Pairing a small binder with exposed strands on an acetyltransferase domain

How can a small protein hold on to a surface that is greasy and charged at once? The target is the maltose acetyltransferase domain-containing protein from Secundilactobacillus paracollinoides. The site offers strands whose backbones can still pair with a partner. Isoleucine, leucine, valine and phenylalanine side chains lie along them, with arginines close by. A binder has to cover the greasy parts, satisfy the backbone, and answer the positive charge. All structures and outcomes here are computed, not measured, and may not reflect real binding.

Target sequence: MTTNEERMLSGQLYNVYDTDLAKKTDRKQTLLASINDPSTTTDVQPKFRQLLGKTGAHFYIEPPFFCDFGDNITLGDDVYINTNAVFLDSGRITIGSRVLIGPRVSLFAASHPIAADVRTKMVSRWSPHRNRR

Starting binder sequence: MPWPDDYTNQTIIIFINMKGMIVTVDDEEVEVEELAEGKYKAVATVKDKKGKERKLTITAAVDKKGDIYLKMKLS

Predicted starting complex, target first:
């Protein structure tokens, strides 16, 4: 049986109010609150290892950081992500090895929307060289 | 903080799915080349933290499951 999260990640129709997704959101918010606390004096990188899915041996992420869930994000090895990154991982996100990401990078993993008109608008906007006006 | 200073401070926004990729650098759209279905490359001129113009190369792929693979390199 396909789970609601599997439907979300594959771009199928899914229930946004699912309790398993709500638990994943609560976990993410708890970890991010600790990661993004400007008063912390402890190393937050171990909390990033708890937040994210798979990672290589060496990475560093400068807070603040935001994501939808966290565990749908995979990092390769030797990855640096500077401050104010936003990775919306309702689709899976994989960052390759030896990647340096500067501050204020937003990466939106576009999943299949529930409404067909939203998907059509995304496709039209992202069609290069299309000029009707 | 172990990593080098070799990055841009400009804001980069990437939208990507099976049908395309859109990249902006400080709200300016960057030309995106489709190498194959679900495979994209963009090369942007950006400024590093010292104000020197550099090339930012973004390569991305979206597989049939919708999984996104991203690689970025400043040169």
């Amino acid at each position: 049986m396909t789970t609601n999260e599997e439907r979300m990640l594959s771009g199928q129709l899914y229930n946004v109010y699912d309790t398993d997704l709500a638990k994943k959101t609560d976990r993410k918010q708890t970890l991010l609150a600790s990661i993004n606390d400007p008063s912390t004096t402890t190393d937050v990188q171990p909390k990033f290892r708890q937040l994210l899915g798979k990672t290589g041996a060496h990475f560093y992420i400068e807070p603040p950081f935001f994501c939808d869930f966290g565990d749908n994000i995979t990092l390769g090895d030797d990855v640096y992500i500077n401050t104010n990154a936003v990775f919306l991982d309702s689709g899976r996100i994989t960052i390759g090895s030896r990647v340096l990401i500067g501050p204020r990078v937003s990466l939106f993993a576009a999943s299949h929307p529930i409404a067909a008109d939203v998907r059509t608008k995304m496709v039209s906007r992202w069609s290069p060289h299309r000029n009707r006006r | 903080m172990p990593w080098p200073d070799d990055y841009t401070n400009q804001t980069i926004i990437i939208f990507i799915n099976m049908k395309g990729m859109i990249v902006t650098v400080d709200d300016e759209e960057v030309e995106v080349e489709e190498l194959a279905e679900g495979k994209y490359k963009a090369v942007a001129t950006v400024k590093d933290k010292k104000g020197k113009e550099r090339k930012l190369t973004i390569t991305a792929a979206v597989d049939k499951k919708g999984d996104i693979y991203l690689k970025m390199k400043l040169s």

The 75-residue starting binder lays two of its strands against the target. Residues 12 to 17 run beside target residues 104 to 108, and residues 67 to 72 run beside target residues 92 to 96. A loop near the binder's start reaches target residues 100 to 104. In each round, changes are made to the best design so far, called the parent.

Q: Is binding lost with Y7F/F15I?

A: No, it is predicted to be preserved, about level with the parent, which stays as it was. In the binder's first loop, Tyr7 lies against the target's Leu100, Gly102 and Pro103; Phe7 covers Leu100, Ile101 and Gly102. On the first strand, Phe15 rests on Phe108 and Trp126, while Ile15 makes only light contacts. Phe7 keeps an aromatic ring, which may be why little changes, though the pair can't be separated.

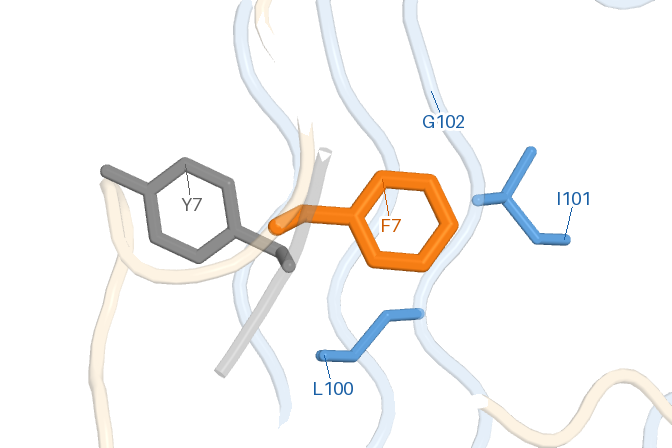
Y7F near the target's Leu100, Ile101 and Gly102, with the old side chain in gray, the new one in orange and the target's residues in blue. The close-ups each come from a single predicted structure, whose polar contacts are dashed; some don't hold up in repeat predictions, and the text doesn't count them.

Q: How would you describe the impact of Y7K/I16M/K65Q on binding?

A: Negative, most likely, so the parent stays. Tyr7 loses its place against Leu100, Gly102 and Pro103, and the model can't position Lys7 reliably. Ile16, on the first strand, and Lys65, in a loop, make only slight contacts to begin with, and their replacements are no better placed. Lysine brings a charge and no ring to a mostly nonpolar patch, a plausible cost, but three changes share the result.

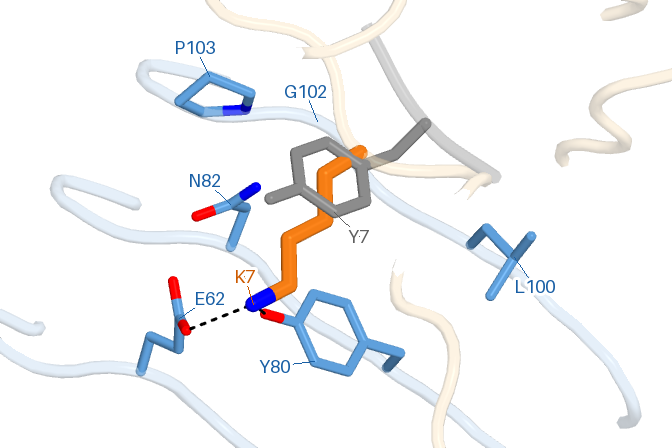
Y7K with the target's Glu62, Tyr80, Asn82, Leu100, Gly102 and Pro103.

Q: We would like to know, if possible, whether the P4E variant should be considered a downgrade from the parent.

A: No, it is essentially a lateral move in the prediction, and the parent is kept. Pro4 sits in the first loop and only grazes the target's Leu100. Glu4 has no dependable position there. With so little contact at stake, a neutral result is unsurprising.

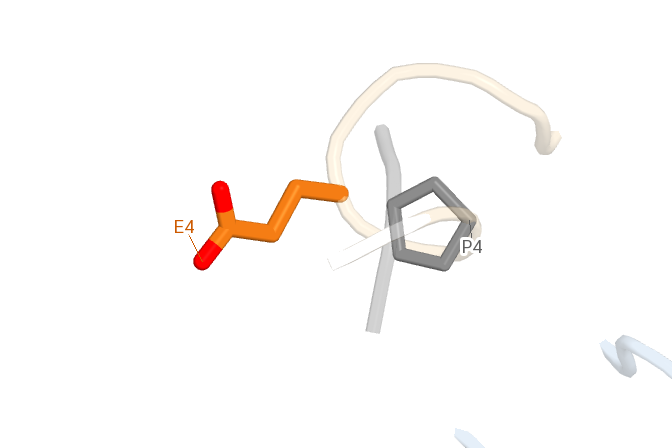
P4E laid onto the parent's pose, with no target residue close enough to be drawn.

Q: Would K19D/V32I be a gain or a loss for binding to the target?

A: Neither one, by the model's estimate, and the parent carries on unchanged. Both residues are in loops. Lys19 has no lasting contact with the target, and Asp19 only brushes His112. Residue 32 touches nothing steadily as valine or as isoleucine. Phe15 also picks up Val118, without visible benefit. Both positions seem to lie outside the working interface.

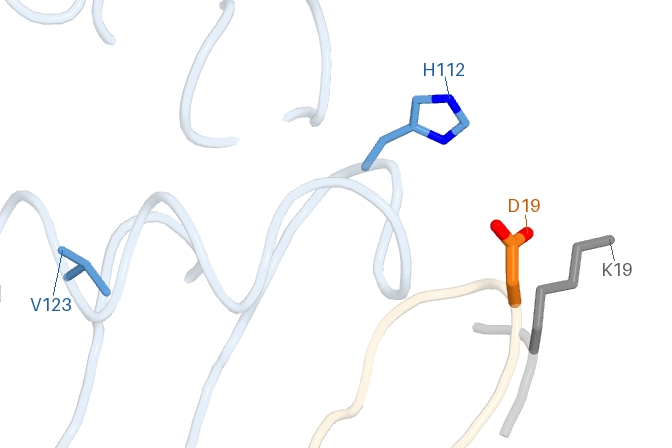
K19D with the target's His112 and Val123.

Q: Does binding survive Y7H/D67L intact?

A: No, it is predicted to weaken, and the parent remains. Asp67, on the binder's last strand, forms a salt bridge with the target's Arg92. Leucine has no charge to offer Arg92, and Leu67 isn't placed with confidence. His7 also fails to settle where Tyr7 met Leu100, Gly102 and Pro103. The lost salt bridge is a likely part of the cost, but the round can't divide the blame.

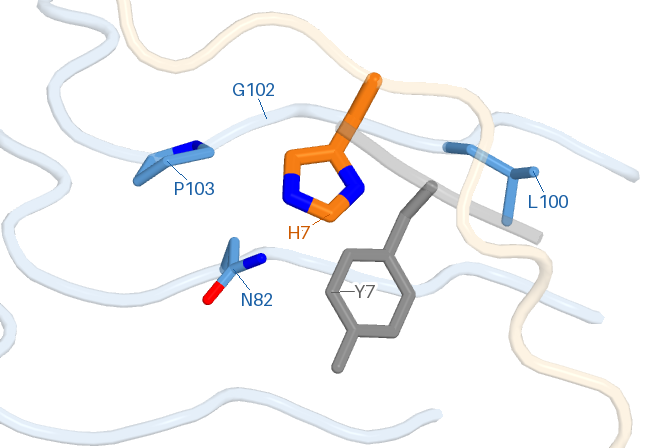
Y7H with the target's Asn82, Leu100, Gly102 and Pro103.

Q: Is binding lost with I12T?

A: No, it is predicted to be gained, and I12T joins the parent. Residue 12 is on the first strand, where its backbone pairs with the target's Arg104 and Ser106. That pairing survives, while the side chain's contact with Val105 goes. Elsewhere, Met72 now reaches Val105 and Ile22 reaches Val123. Perhaps the smaller threonine leaves Val105 free for Met72. This is a single change, so the gain belongs to it.

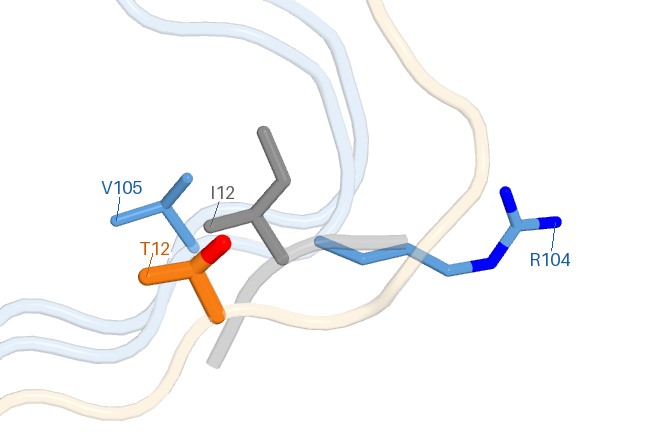
I12T with the target's Arg104 and Val105.

Q: How would you describe the impact of W3F/M18K/I68V on binding?

A: Positive, most likely, and by a large margin; all three changes are carried forward. Yet the contacts shrink. In the first loop, Trp3 touches Tyr60 and Tyr80, and Phe3 keeps only Tyr80. Met18, in the loop after the first strand, grazes Ser10, while Lys18 holds nothing steadily. On the last strand, Val68 keeps the backbone pairing with Arg92 and Thr94 but gives up Ala109. The contacts don't explain the improvement, and no one change can claim it.

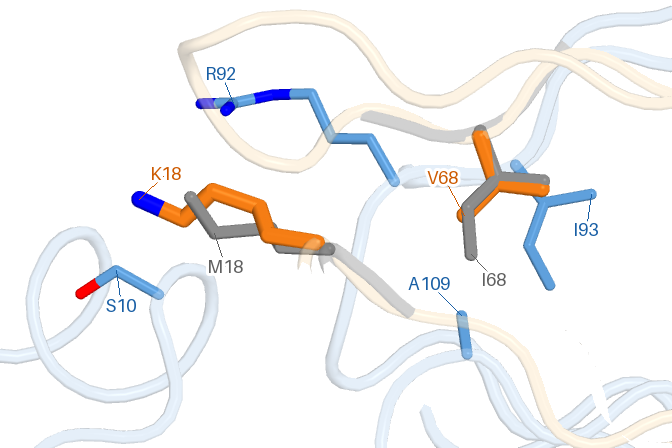
I68V and M18K with the target's Ser10, Arg92, Ile93 and Ala109.

Q: We would like to know, if possible, whether the F15V/I22Y/L70S variant should be considered a downgrade from the parent.

A: Yes, a large downgrade is predicted, so the parent stands. Leu70, on the last strand, pairs through its backbone with Thr94 and Gly96 and presses its side chain on Ile95 and Leu107. Ser70 keeps the pairing but loses both side-chain contacts. Val15 trades Ile114 for Val118 while keeping Phe108, and Tyr22, on the second strand, gains Met122. Ile13 also loses Ser106. The small, polar serine in a greasy spot is a reasonable suspect, though not an isolated one.

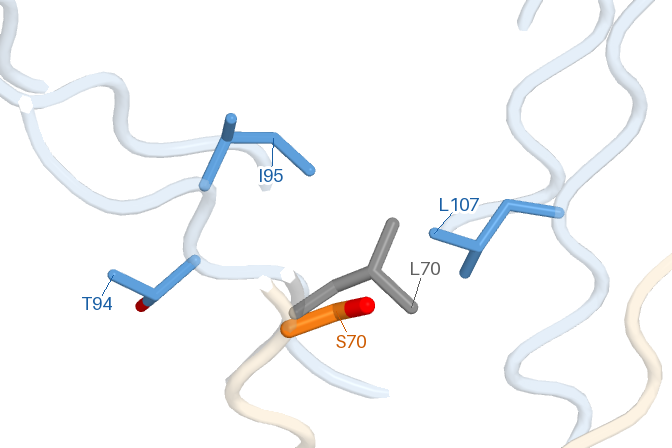
L70S with the target's Thr94, Ile95 and Leu107.

Q: Would I13D/K64E be a gain or a loss for binding to the target?

A: A gain, according to the prediction, and both changes enter the parent. On the first strand, Ile13 touches Ser106 and Phe108; Asp13 keeps only Phe108. The neighboring Thr12 loses a contact with Val105. Residue 64, in a loop, has no steady contact before or after. Nothing in these contacts accounts for the gain, and the two changes aren't tested apart.

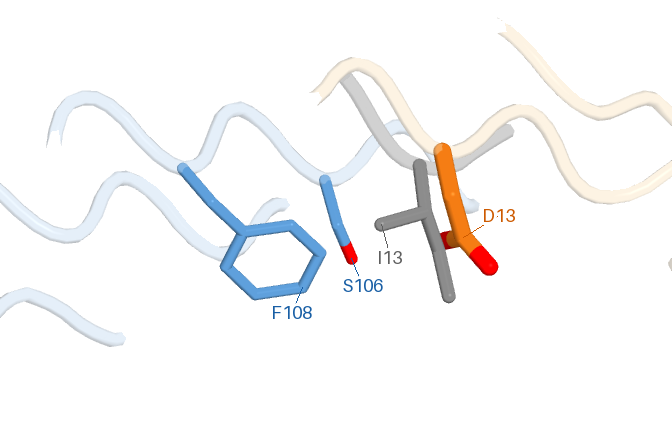
I13D with the target's Ser106 and Phe108.

Q: Does binding survive K71G/M72F intact?

A: No, it is expected to weaken greatly, and the parent is kept. Both residues lie at the end of the last strand. Lys71 rests on the target's Gly96 and Val99, and Gly71, with no side chain, touches nothing steadily. Phe72 still covers Ile101 and Val105, just as Met72 does. The missing lysine side chain therefore looks the likelier cost, though the pair leaves room for doubt.

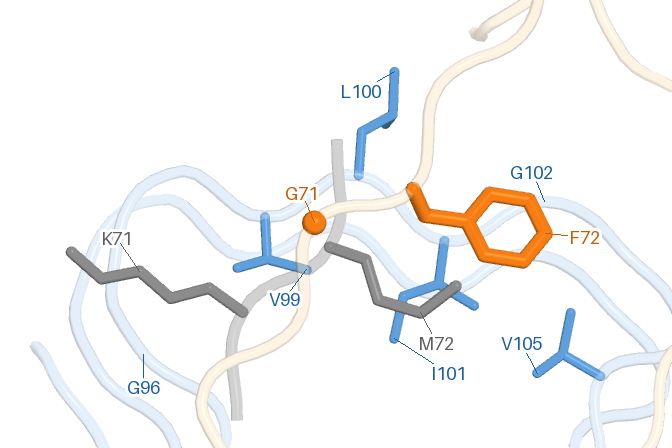
M72F and K71G with the target's Gly96, Val99, Leu100, Ile101, Gly102 and Val105.

Q: Is binding lost with M72I?

A: Yes, binding is predicted to decline, and the parent holds. Met72 spans Ile101 and Val105, while Ile72 keeps only Ile101. Phe3 gains Tyr60 and Pro4 gains Leu100, but these don't make up the difference. Isoleucine is just as greasy but has a shorter reach, which may be why Val105 is lost. Here the change stands alone, so the decline is its own.

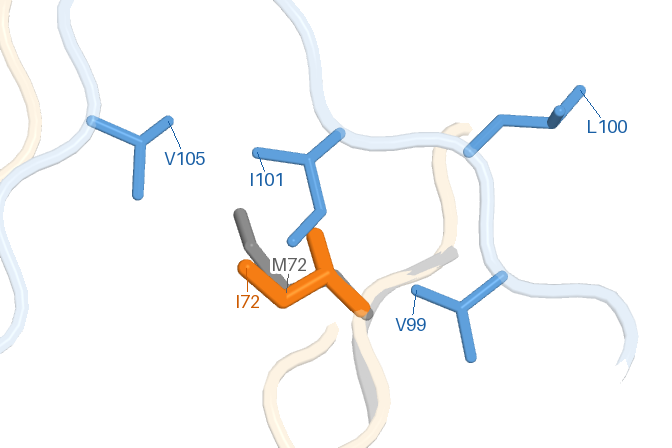
M72I with the target's Val99, Leu100, Ile101 and Val105.

Q: How would you describe the impact of F15P/N17M/K18W on binding?

A: Negative, most likely, and severely so; the parent is unchanged. Phe15 rests on the target's Phe108, while Asn17 and Lys18, at the strand's end and just past it, only skim Ser111 and Ser10. None of the three replacements finds a trustworthy position. Proline fits poorly inside a strand, so it may disturb the one that lines the target, but the other two changes can't be cleared.

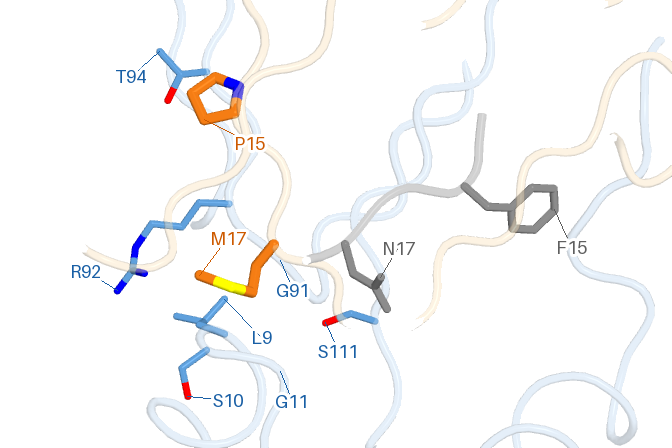
N17M and F15P with the target's Leu9, Ser10, Gly11, Gly91, Arg92, Thr94 and Ser111.

Q: We would like to know, if possible, whether the I14A/F15G/I22L variant should be considered a downgrade from the parent.

A: Yes, a steep downgrade in the model, and the parent stays. Ile14, mid-strand, pairs by its backbone with Ser106 and Phe108 and covers Leu107; Phe15 covers Phe108. Ala14 and Gly15 offer far less greasy surface, and neither is placed confidently. Leu22 isn't either, though Ile22 has no steady contact to lose. Loss of bulk at 14 and 15 is the probable reason, shared between them.

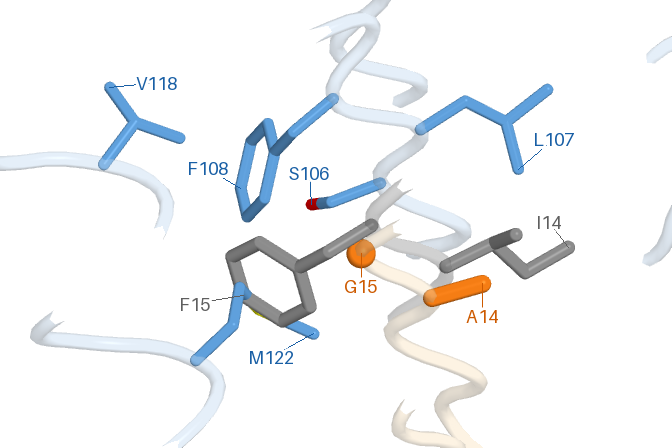
I14A and F15G with the target's Ser106, Leu107, Phe108, Val118 and Met122.

Q: Would N9L/T11I be a gain or a loss for binding to the target?

A: A loss, and a large one, as predicted; the parent survives. Both loop residues serve the target's Arg104: Asn9 through a hydrogen bond from its backbone, Thr11 through another hydrogen bond. With Leu9 and Ile11, neither contact is modelled with confidence. Two greasy side chains are a poor match for a charged arginine, which may explain the drop, but which change matters more is unknown.

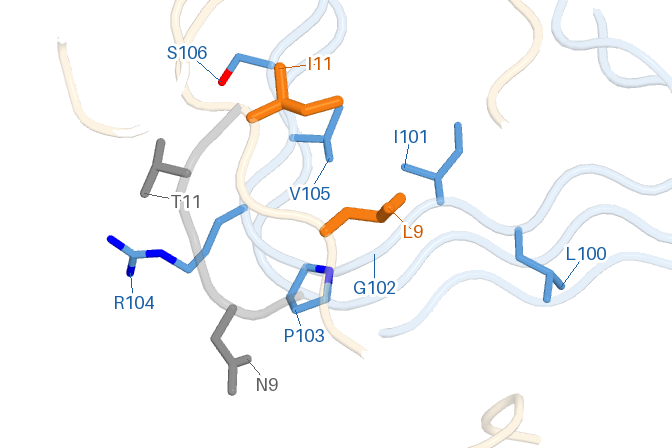
N9L and T11I laid onto the parent's pose, with the target's Leu100, Ile101, Gly102, Pro103, Arg104, Val105 and Ser106.

Q: Does binding survive I14L/F15Y/I22Y intact?

A: No, it is predicted to weaken badly, so the parent remains. Leu14 keeps the backbone pairing with Ser106 and Phe108 but loses Leu107. Tyr15 holds Phe108 and adds Val118 and Met122, and Tyr22 gains Arg119. Meanwhile the whole binder shifts, and Lys71 loses Val99. The larger side chains at 15 and 22 may force that shift, so new contacts don't guarantee a better fit.

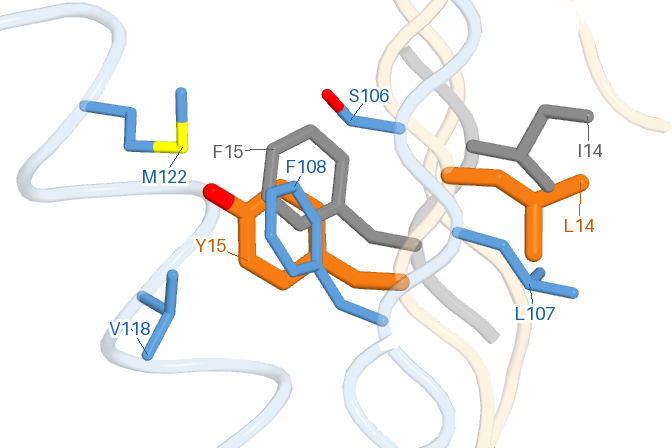
F15Y and I14L with the target's Ser106, Leu107, Phe108, Val118 and Met122.

Q: Is binding lost with L70D?

A: Yes, binding is predicted to decline sharply, and the parent is retained. Leu70 pairs through its backbone with Thr94 and Gly96 and lays its side chain on Ile95. Asp70 has no reliable pose. A negative charge facing greasy Ile95 is the natural explanation, and with only one change made, the loss is clearly tied to this position.

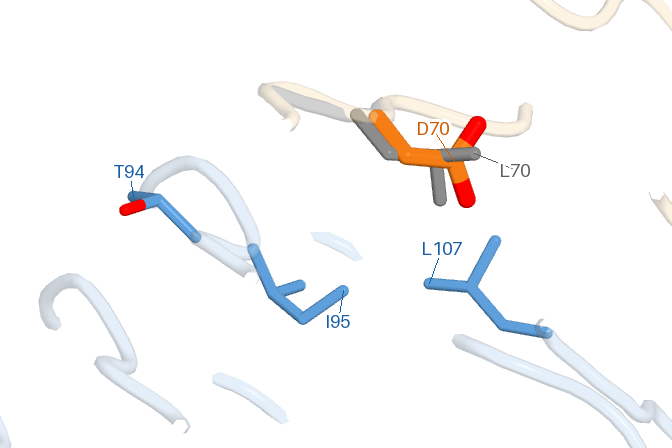
L70D laid onto the parent's pose, with the target's Thr94, Ile95 and Leu107.

Q: How would you describe the impact of Q10S/K19H/M72Q on binding?

A: Negative, most likely, and strongly; the parent is not replaced. Gln72 keeps Ile101 and its side chain hydrogen-bonds to the backbone of Gly102, but Val105 is lost. Residue 10, in the first loop, brushes Pro103 and Arg104 either way. His19 settles on Pro113, where Lys19 only skimmed His112. Thr11 also loses its hydrogen bond to Arg104. Polar Gln72 may suit the greasy Val105 poorly, but the round doesn't isolate it.

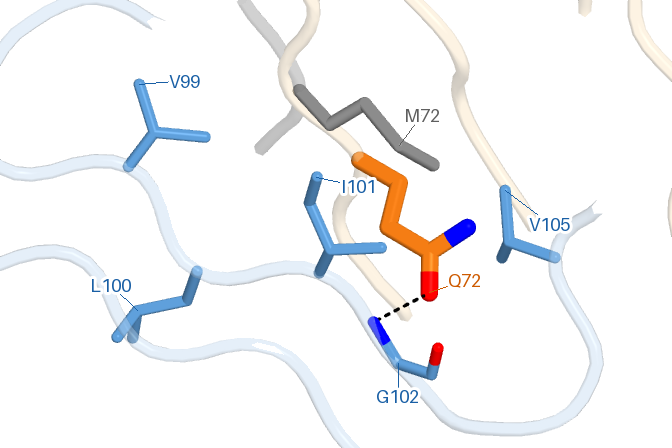
M72Q with the target's Val99, Leu100, Ile101, Gly102 and Val105.

The best design overall is the parent left by I13D/K64E. It differs from the start by W3F, I12T, I13D, M18K, K64E and I68V, and is predicted to bind far better.

Final binder sequence: MPFPDDYTNQTTDIFINKKGMIVTVDDEEVEVEELAEGKYKAVATVKDKKGKERKLTITAAVDEKGDVYLKMKLS

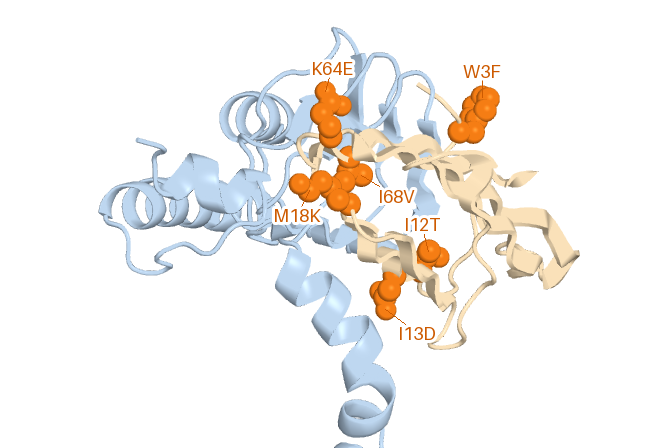
The whole final complex, with the target in pale blue, the binder in pale orange, and the side chains that differ from the start as orange spheres.

What does this target want from a binder? The predictions favor two strands that pair with its backbone, with greasy side chains where they face greasy residues. Leu70 against Ile95 is the clearest case: aspartate alone is very costly, and serine appears in another losing set. Met72 should reach both Ile101 and Val105; isoleucine alone falls short, and phenylalanine and glutamine appear only in losing combinations. Ile14 and Phe15 look best kept, although F15I in one neutral pair suggests some tolerance at 15.

Charge and polarity matter at particular points. Asp67 suits Arg92, Asn9 and Thr11 serve Arg104, and Lys71 lies along Gly96 and Val99, though all of these were tested only in combinations. At position 7, an aromatic ring looks safer than lysine or histidine, with the same caution. Not every strand position needs grease: threonine at 12 helps by itself, and aspartate at 13 is part of a winning pair. Residues 4, 19 and 32 tolerate the neutral changes tried there. The predictions advise against a charge facing Ile95, a shorter side chain at 72, and, more tentatively, proline or glycine within the first strand.